The target is the ferredoxin-type protein NapF.

Target sequence: MVLSRRAFFTGQRNAVTGAIALPWWRHQAGCDGCGHCVTACETQIVQLRAGAFPQLDFQRGECTFCAACVDACPQPLFHPREQRPWQQRIRISHHCLSFQGVDCRSCQESCAQQAIVFRLTAHGIAQPETTPQHCTGCGACIAPCPVSATGLHHEPE

Starting minibinder: QGFERLREFFRRLFSPREDYRIIELLAIDEERGIYLLAFSRRRGGRIRYFIFLLVGDKPKLLVLTILTEEEAREAKRRIVERYAQ

In silico complex, binder last:
Amino acid sequence: MVLSRRAFFTGQRNAVTGAIALPWWRHQAGCDGCGHCVTACETQIVQLRAGAFPQLDFQRGECTFCAACVDACPQPLFHPREQRPWQQRIRISHHCLSFQGVDCRSCQESCAQQAIVFRLTAHGIAQPETTPQHCTGCGACIAPCPVSATGLHHEPE
Amino acid sequence: QGFERLREFFRRLFSPREDYRIIELLAIDEERGIYLLAFSRRRGGRIRYFIFLLVGDKPKLLVLTILTEEEAREAKRRIVERYAQ
């Protein structure tokens, strides 16, 4: 989506970014900062700063894909709910404690989609494997990781 | 010494660029080598609590994510009870 003409006549200084916004977000000008999406979010993870589009803070919780933010928005800023909410999938970095010999299952325990499993290795310490096809990108595994090894990666379709 | 090992593991595994704070170090059972480190992480103005546990001769360090200070105190109590026996 091209944002070029939005900057001078929409009244809001919203910018398209490569960072995740809300699920189904169109990344186009038109957000007036009303905050209805913040209030509507049942897990209270929507944050809105002046001059920016709404963004998610997964340290506060996860996205349940309830679409309350879509329903609350008075502007046509969201794709149809029949589409995938986003292309984000779990990625686990080498900072994961299991690669350091530490038994930690926090991300697996937080994942309702069974997108993260731990497999024993030849060295006796289980290490995480992801199944991106199961991952919704909900962010539930992010806050529980003590070393920030879990994150979301944009997977092209 | 178990506390020094636990502190060294903590420093090595948890980046100083993050806002971590050690809350408590506890020897649950020195003979069995069972030690607990409670710490918090501040990010985005929110605090999460964690318990880091060193257990036995082939140490299995266990990290638990705790959301509130009250939950952390309760989790610590249960862990101490479980591992003190």

All structures and binding effects described here are predicted by computation rather than measured.

## Step 1

In the binder, Arg46Gln/Pro59Ser/Leu61Gln changes three strand residues. Arg46 lies against the target's like-charged Arg60, and Pro59 grazes its Gly101. Leu61 rests on target Val102 and shares a backbone hydrogen bond with Asp103. The predicted call: much worse.

The variant cannot be placed reliably on the target. A polar glutamine may be a poor partner for Val102, though the mutations cannot be judged separately. The starting design remains the parent sequence.

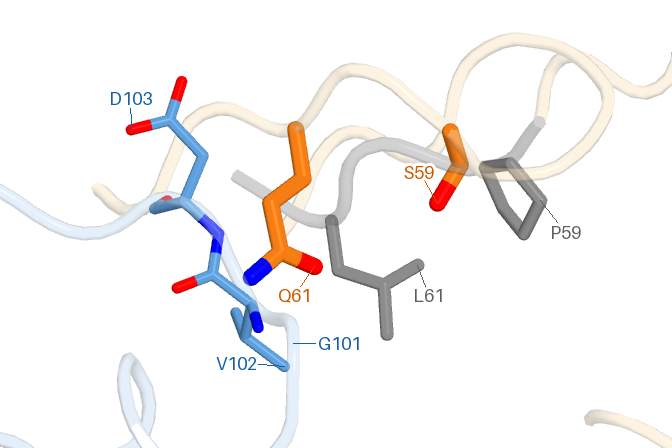
Leu61Gln and Pro59Ser are overlaid on the parent's pose near target Gly101, Val102 and Asp103, with old side chains gray, new ones orange and target residues blue. Each close-up shows one of several predicted models, with close polar atoms joined by dashes; the text goes by what most predictions agree on, which may be fewer bonds.

## Step 2

Glu18Gln/Arg46Tyr/Phe50Glu alters Glu18, which has no stable contact, Arg46 beside target Arg60, and Phe50, which covers target Pro146. With these mutations, the binder is predicted to bind less tightly.

No dependable binding mode emerges. Aromatic rings fit well against proline, so a carboxylate at position 50 plausibly gives up useful nonpolar contact. The parent sequence stays.

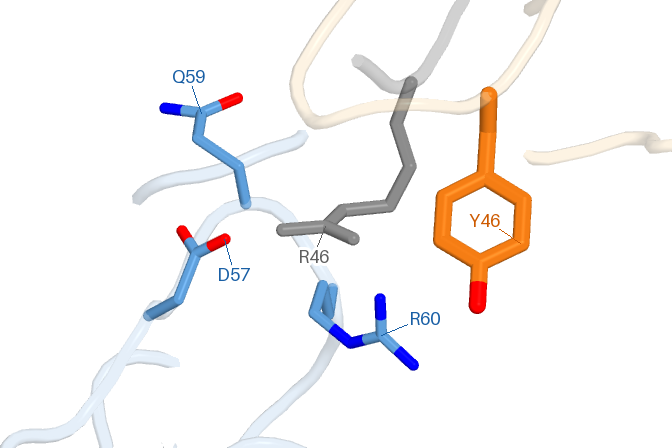
Arg46Tyr is shown with target Asp57, Gln59 and Arg60.

## Step 3

Lys76Arg exchanges basic residues in the binder's second helix, where the lysine makes no lasting contact with the target. In terms of predicted binding, it is an improvement over the parent sequence and is carried forward.

Arg76 makes no lasting contact either. Elsewhere, binder Arg48 now meets target Pro144 and binder Phe52 meets target Val102, while Arg41 loses its hydrogen bond to target Gln59 and Val63 leaves target Pro146. The benefit may be indirect, and the contacts do not clearly explain it.

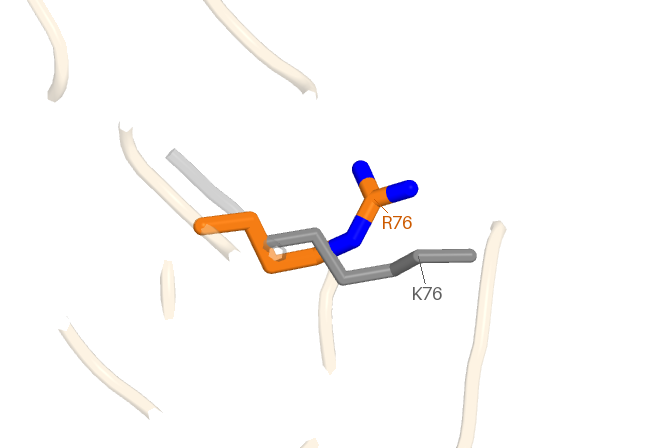
Lys76Arg is shown, with no target residue near enough to draw.

## Step 4

Arg41His/Arg46Phe/Phe52Leu replaces two arginines that hydrogen-bond to the target's backbone, Arg41 at Ala143 and Cys145, and Arg46 at Arg60. Phe52 touches target Val102. If the binder takes on these mutations, its engagement is expected to be severely impaired, so they are dropped.

The bound arrangement is uncertain. Arginine is long and can donate hydrogen bonds to several carbonyls at once, which histidine and phenylalanine probably cannot reproduce.

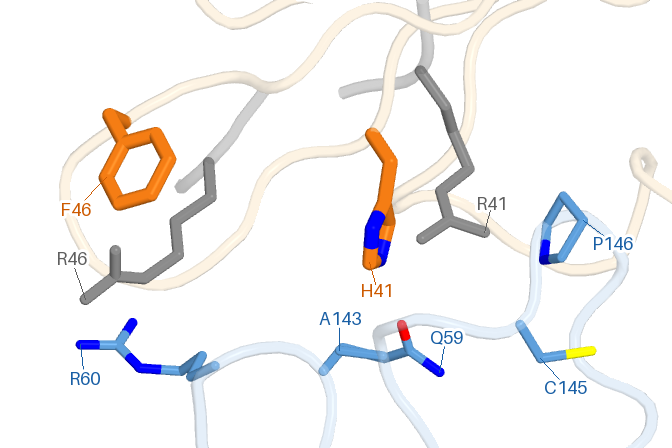
Arg41His and Arg46Phe are shown with target Gln59, Arg60, Ala143, Cys145 and Pro146.

## Step 5

Phe14Lys/Arg46Pro/Phe52Val changes Phe14, which reaches from the first helix to target Leu97, Pro146 and Val147, along with the partners of target Arg60 and Val102. The computed call: much worse, leaving the parent sequence in place.

No convincing complex forms in the model. Lysine would bring charge to a hydrophobic patch, and proline, lacking a backbone NH, may disturb the binder's third strand.

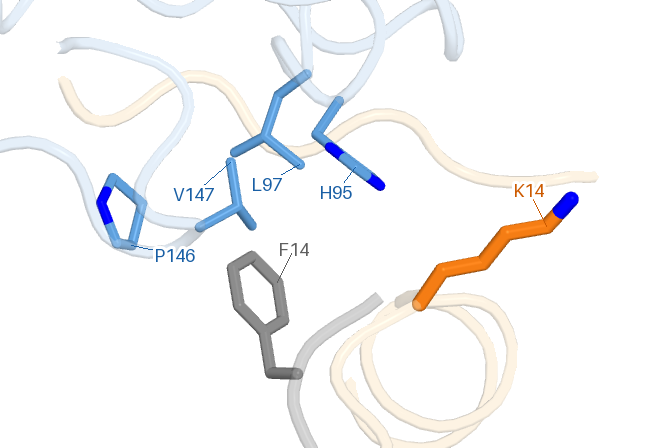
Phe14Lys is overlaid on the parent's pose near target His95, Leu97, Pro146 and Val147.

## Step 6

Leu13Ala/Arg41Trp/Phe52Glu alters Leu13, which leans from the first helix onto target Leu97 and Gln100. Arg41 bonds to the target's backbone, and Phe52 contacts its Val102. With these mutations, the modelled binder appears to bind far less tightly, and they are discarded.

Its position on the target is unresolved. Each change could contribute: alanine offers less surface, tryptophan lacks arginine's array of donors, and glutamate puts charge beside a valine.

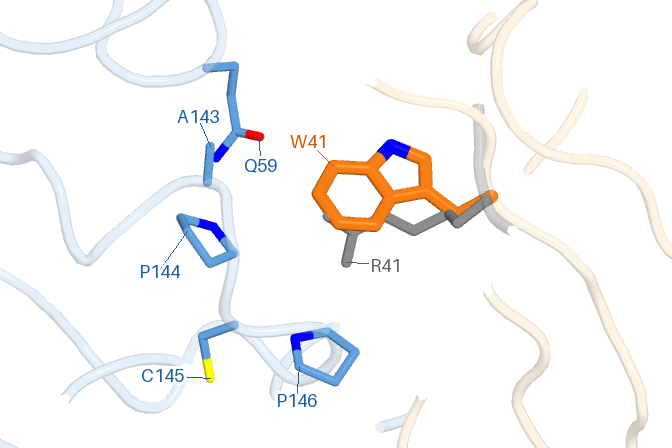
Arg41Trp is shown with target Gln59 and Ala143 through Pro146.

## Step 7

Arg17Pro/Arg46Lys/Arg48Met replaces three binder arginines. Loop residue Arg17 has no regular partner, Arg46 bonds to the backbone of target Arg60, and Arg48 lies across target Ala143 and Pro144. In terms of predicted binding, this is a large step backward, and the parent sequence stands.

The binder shifts. Pro17 remains free, Lys46 touches target Arg60 without the hydrogen bond, and Met48 keeps only target Ala143. The thinner contacts may explain the loss, as may a loop stiffened by proline.

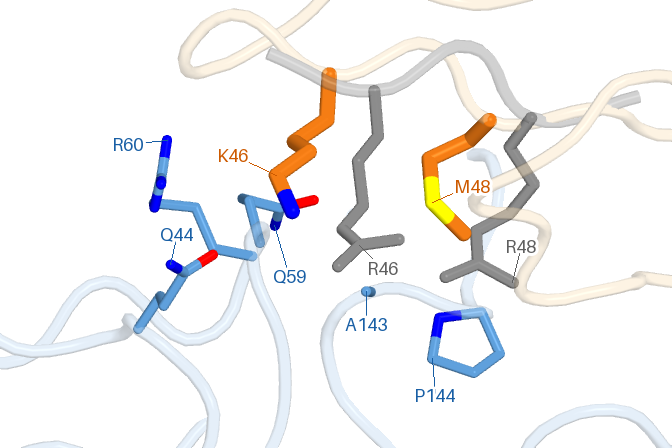
Arg48Met and Arg46Lys are shown with target Gln59, Arg60, Ala143 and Pro144.

## Step 8

Phe14Val/Arg17Val/Arg41Tyr changes the ring against target Leu97, Pro146 and Val147, the unengaged loop arginine, and the hydrogen-bond donor to target Ala143 and Cys145. If the binder adopts them, its engagement is predicted to suffer greatly, so none is kept.

The model gives no trustworthy placement. Valine may be too short to span the hydrophobic patch, and tyrosine's hydroxyl is unlikely to replace arginine's backbone bonds.

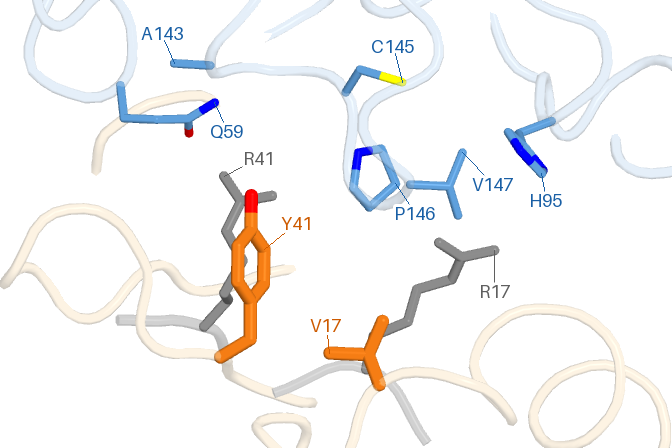
Arg41Tyr and Arg17Val are shown with target Gln59, His95, Ala143, Cys145, Pro146 and Val147.

## Step 9

Phe14Tyr/Pro59Glu/Val63Thr again alters the ring facing target Leu97. In the current parent, Pro59 sits against target Val102 and pairs with the Asp103 backbone, while Val63 touches target Ser106 and Pro144. The predicted call: much worse, and the parent sequence is unchanged.

The new contacts cannot be read reliably. All three mutations add polarity at the interface, where shedding water probably costs more than it returns.

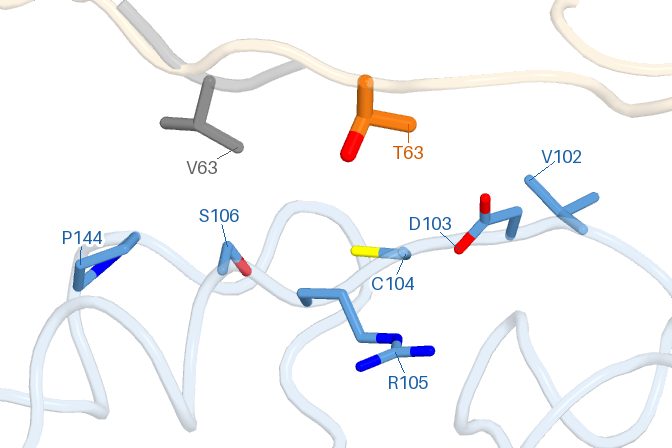
Val63Thr is overlaid on the parent's pose near target Val102 through Ser106 and Pro144.

## Step 10

Tyr20Ser shortens a first-strand residue that hydrogen-bonds to the backbone of target Pro146. With this mutation, the binder is predicted to hold the target less tightly, so Tyr20 stays.

Ser20 has no persistent contact. Binder Arg41 loses its bond to target Ala143, and Arg48 trades target Pro144 for a bond to the Gln59 backbone, while binder Phe9 picks up target Val102. Serine keeps a hydroxyl but apparently lacks the reach to use it.

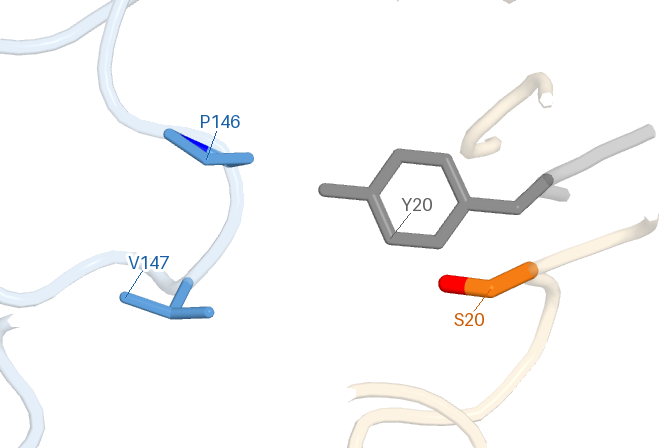
Tyr20Ser is shown with target Pro146 and Val147.

## Step 11

Phe50Ala/Leu61Glu/Val63Leu changes Phe50 over target Pro146, Leu61 among target Leu97, Cys104 and Pro146, and Val63 beside target Ser106 and Pro144. For computed binding, this is a major setback, and the parent sequence is retained.

The variant finds no clear binding position. Removing a ring and adding a charge around the same target proline likely undermines the hydrophobic center of the interface.

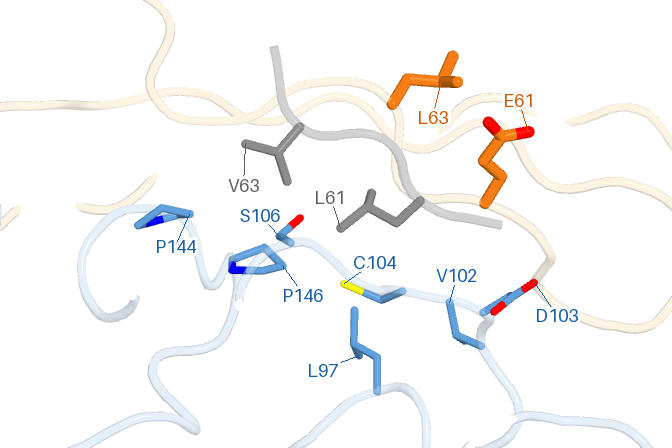
Leu61Glu and Val63Leu are shown with target residues including Leu97, Cys104, Ser106, Pro144 and Pro146.

## Step 12

Arg17Gln/Glu31Tyr/Leu61Ile alters two loop residues without stable contacts, plus the leucine against target Leu97, Cys104 and Pro146. If the binder takes these on, its engagement is expected to weaken, so they are set aside.

Ile61 keeps the same partners and the backbone bond to target Asp103, and both loop residues stay free. Binder Arg41 regains target Gln59, while Arg48 loses target Pro144. Isoleucine's branching may fit less well, but the contacts offer no clear explanation.

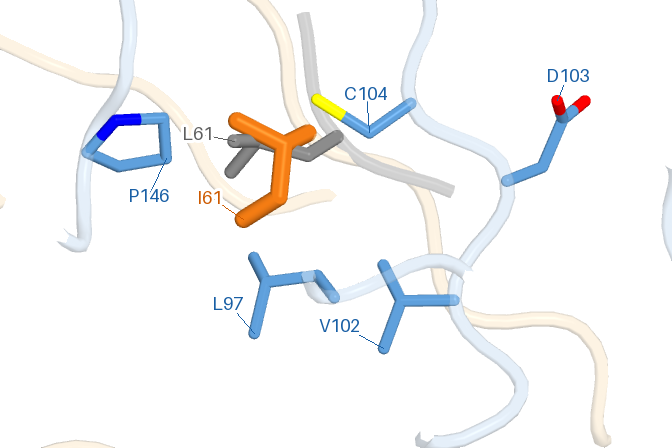
Leu61Ile is shown with target Leu97, Val102, Asp103, Cys104 and Pro146.

## Step 13

Phe9Ile changes a first-helix residue with no consistent target contact. The predicted call: about the same, and the parent sequence keeps Phe9.

Ile9 is equally unengaged, which probably explains the tolerance. Binder Arg41 gains a hydrogen bond to target Gln59 as Arg46 loses its bond to the backbone of target Arg60.

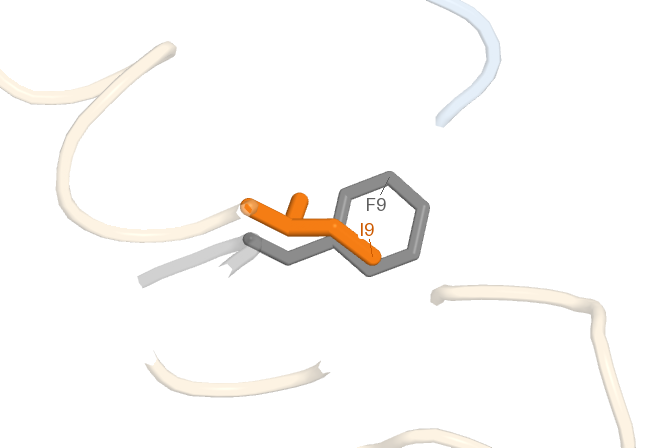
Phe9Ile is shown, with no target residue near enough to draw.

## Step 14

Arg48Phe/Phe52Tyr/Lys60Met changes Arg48 on target Ala143 and Pro144, Phe52 on target Val102, and Lys60, which forms a salt bridge with target Asp103. With these mutations, the modelled binder appears to bind less tightly, and they are not adopted.

The binder moves. Phe48 keeps the arginine's partners, but Tyr52 and Met60 only brush target Val102. Target Asp103 loses both the salt bridge and its backbone bond to binder Pro59, and binder Arg43 takes over from Arg41 at target Ala143. A looser hold on Asp103 is one plausible cause.

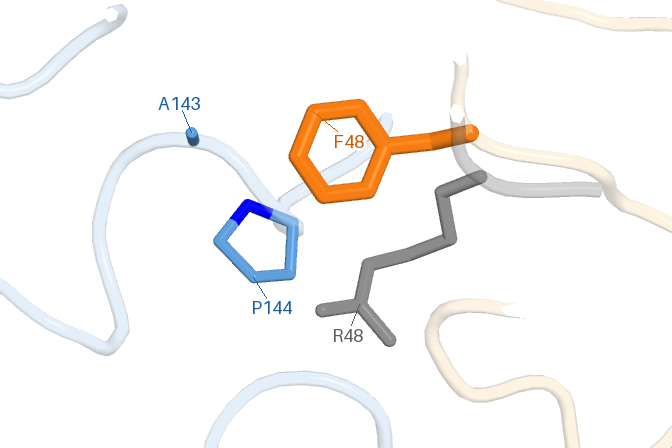
Arg48Phe is shown near target Ala143 and Pro144, with the parent overlaid on the new pose.

## Step 15

Phe9Ile/Lys58Arg/Ala72Leu alters the first helix, fourth strand and second helix at positions with no sustained target contact. In terms of predicted binding, it is an improvement and becomes the parent sequence.

The new residues also stay off the target. Binder Arg41 gains a bond to target Gln59 and contact with Pro146, Val63 reaches target Arg105, and Arg46 loses its bond to target Arg60. Since Phe9Ile alone is about neutral, the gain may come from the other mutations or the combination, perhaps through small adjustments of the fold.

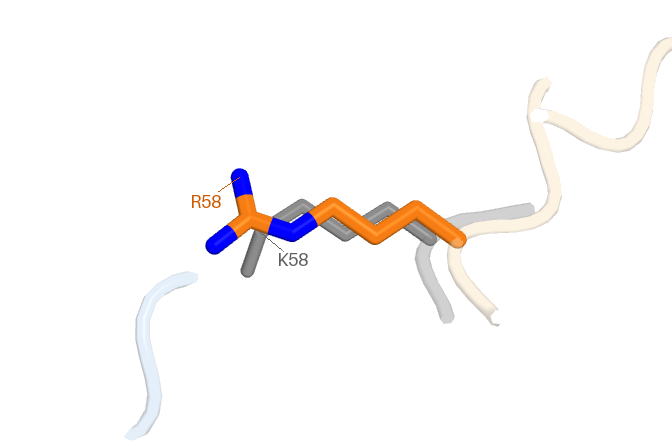
Lys58Arg is shown, with no target residue near enough to draw.

## Step 16

Arg12Leu replaces a first-helix arginine that only skims target Gln100. If the binder takes on this mutation, its engagement is predicted to be strongly impaired, so Arg12 stays.

Leu12 makes no stable contact. Target Pro146 loses its packing with binder Tyr20 and a backbone hydrogen bond from binder Arg41. The faint original contact cannot readily explain so large a loss, which suggests that Arg12 helps indirectly.

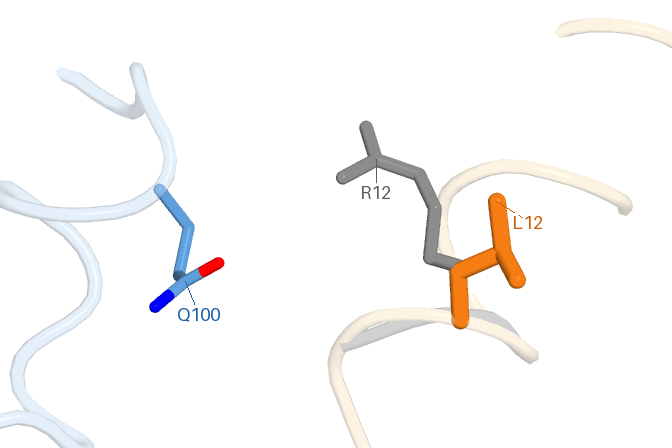
Arg12Leu is shown with target Gln100.

## Step 17

Phe52Met/Leu61Met/Thr68Ser changes Phe52 on target Val102, Leu61 against target Leu97, Cys104 and Pro146, and a loop threonine with no regular partner. The computed call: better, and all three join the parent sequence.

Met61 preserves leucine's contacts, including the backbone bond to target Asp103. Met52 just grazes target Val102, and Ser68 stays free. Binder Arg41 loses hold of target Pro146, and Arg48 loses a bond to target Ala143. Flexible methionine may fit the hydrophobic patch more comfortably, but the contacts do not explain the gain, and no mutation is isolated.

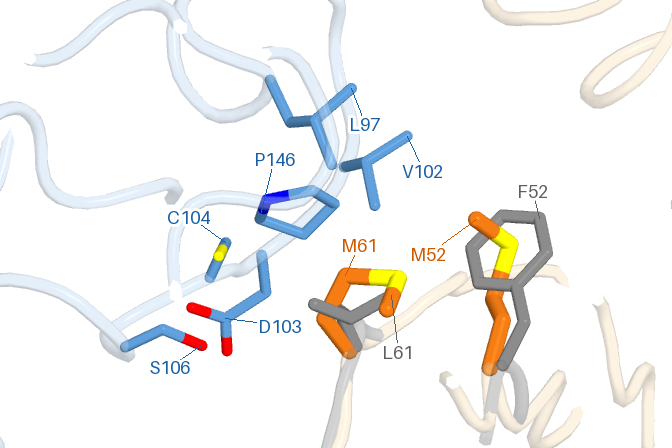
Leu61Met and Phe52Met are shown with target residues including Leu97, Val102, Cys104 and Pro146.

## Step 18

Arg43Pro/Phe50Lys/Met61Glu changes Arg43, which lies along target Gln59 and hydrogen-bonds to Ser148, and two residues covering target Pro146. With these mutations, the binder is predicted to bind far less tightly, and the parent sequence is kept.

No reliable complex emerges. Charges at positions 50 and 61 probably suit this nonpolar surface poorly, consistent with steps 2 and 11, and proline may distort the second strand.

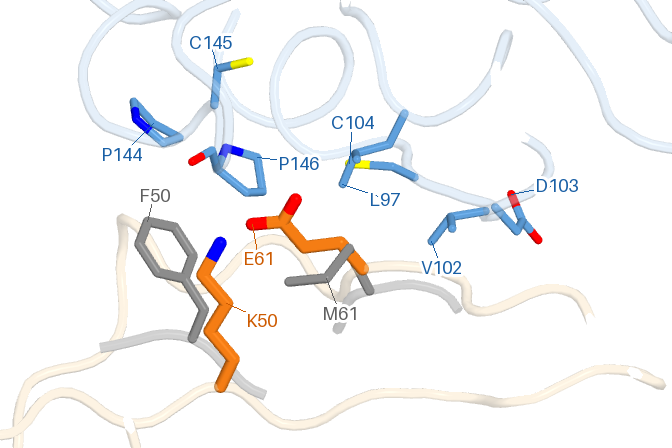
Met61Glu and Phe50Lys are overlaid on the parent's pose near target residues including Leu97, Cys104 and Pro146.

## What the predictions favor

The best design comes from step 17 and carries Phe9Ile/Phe52Met/Lys58Arg/Leu61Met/Thr68Ser/Ala72Leu/Lys76Arg. It is predicted to bind far better than the starting design, with a confidently modelled interface.

Final sequence: QGFERLREIFRRLFSPREDYRIIELLAIDEERGIYLLAFSRRRGGRIRYFIMLLVGDRPKMLVLTILSEEELREARRRIVERYAQ

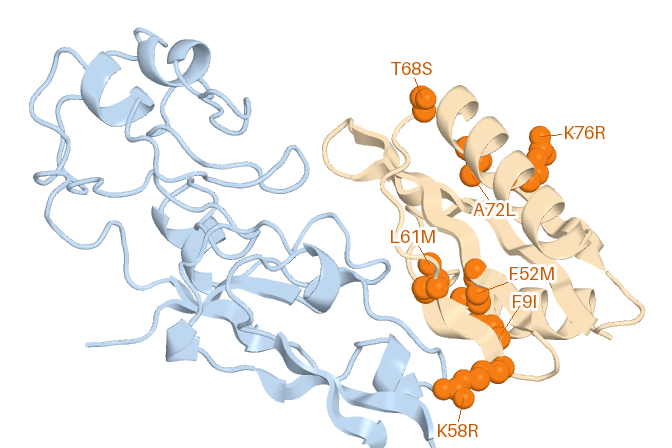
The final complex shows the target in pale blue and the binder in pale orange, with mutated side chains as orange spheres.

The predictions favor nonpolar cover for target Leu97, Cys104, Pro146 and Val147, supplied by binder Leu13, Phe14, Phe50 and methionine or leucine at 61. Alongside, binder Pro59 and Met61 pair with the backbone of target Asp103, Lys60 lies against that aspartate, and Val63 meets target Arg105, Ser106 and Glu109.

Around this center, they favor long side chains that can donate hydrogen bonds. Binder Tyr20, Arg41 and Arg17 reach the target's backbone between Ala143 and Val147, Arg43 bonds to target Ser148, and Arg48 covers target Ala143 and Pro144. Single mutations support keeping Tyr20 and the peripheral Arg12, while the evidence for the other interface positions comes from combined mutations.

The changes to avoid are charged or much smaller residues in the hydrophobic center, aromatic replacements for Arg41, and new prolines in the strands. Every variant replacing binder Arg46 also fares worse, despite its like-charged neighbor on the target, though it is never changed alone. The predicted gains come from mutations away from the interface and from a set of mild exchanges that keeps the interface's hydrophobic character.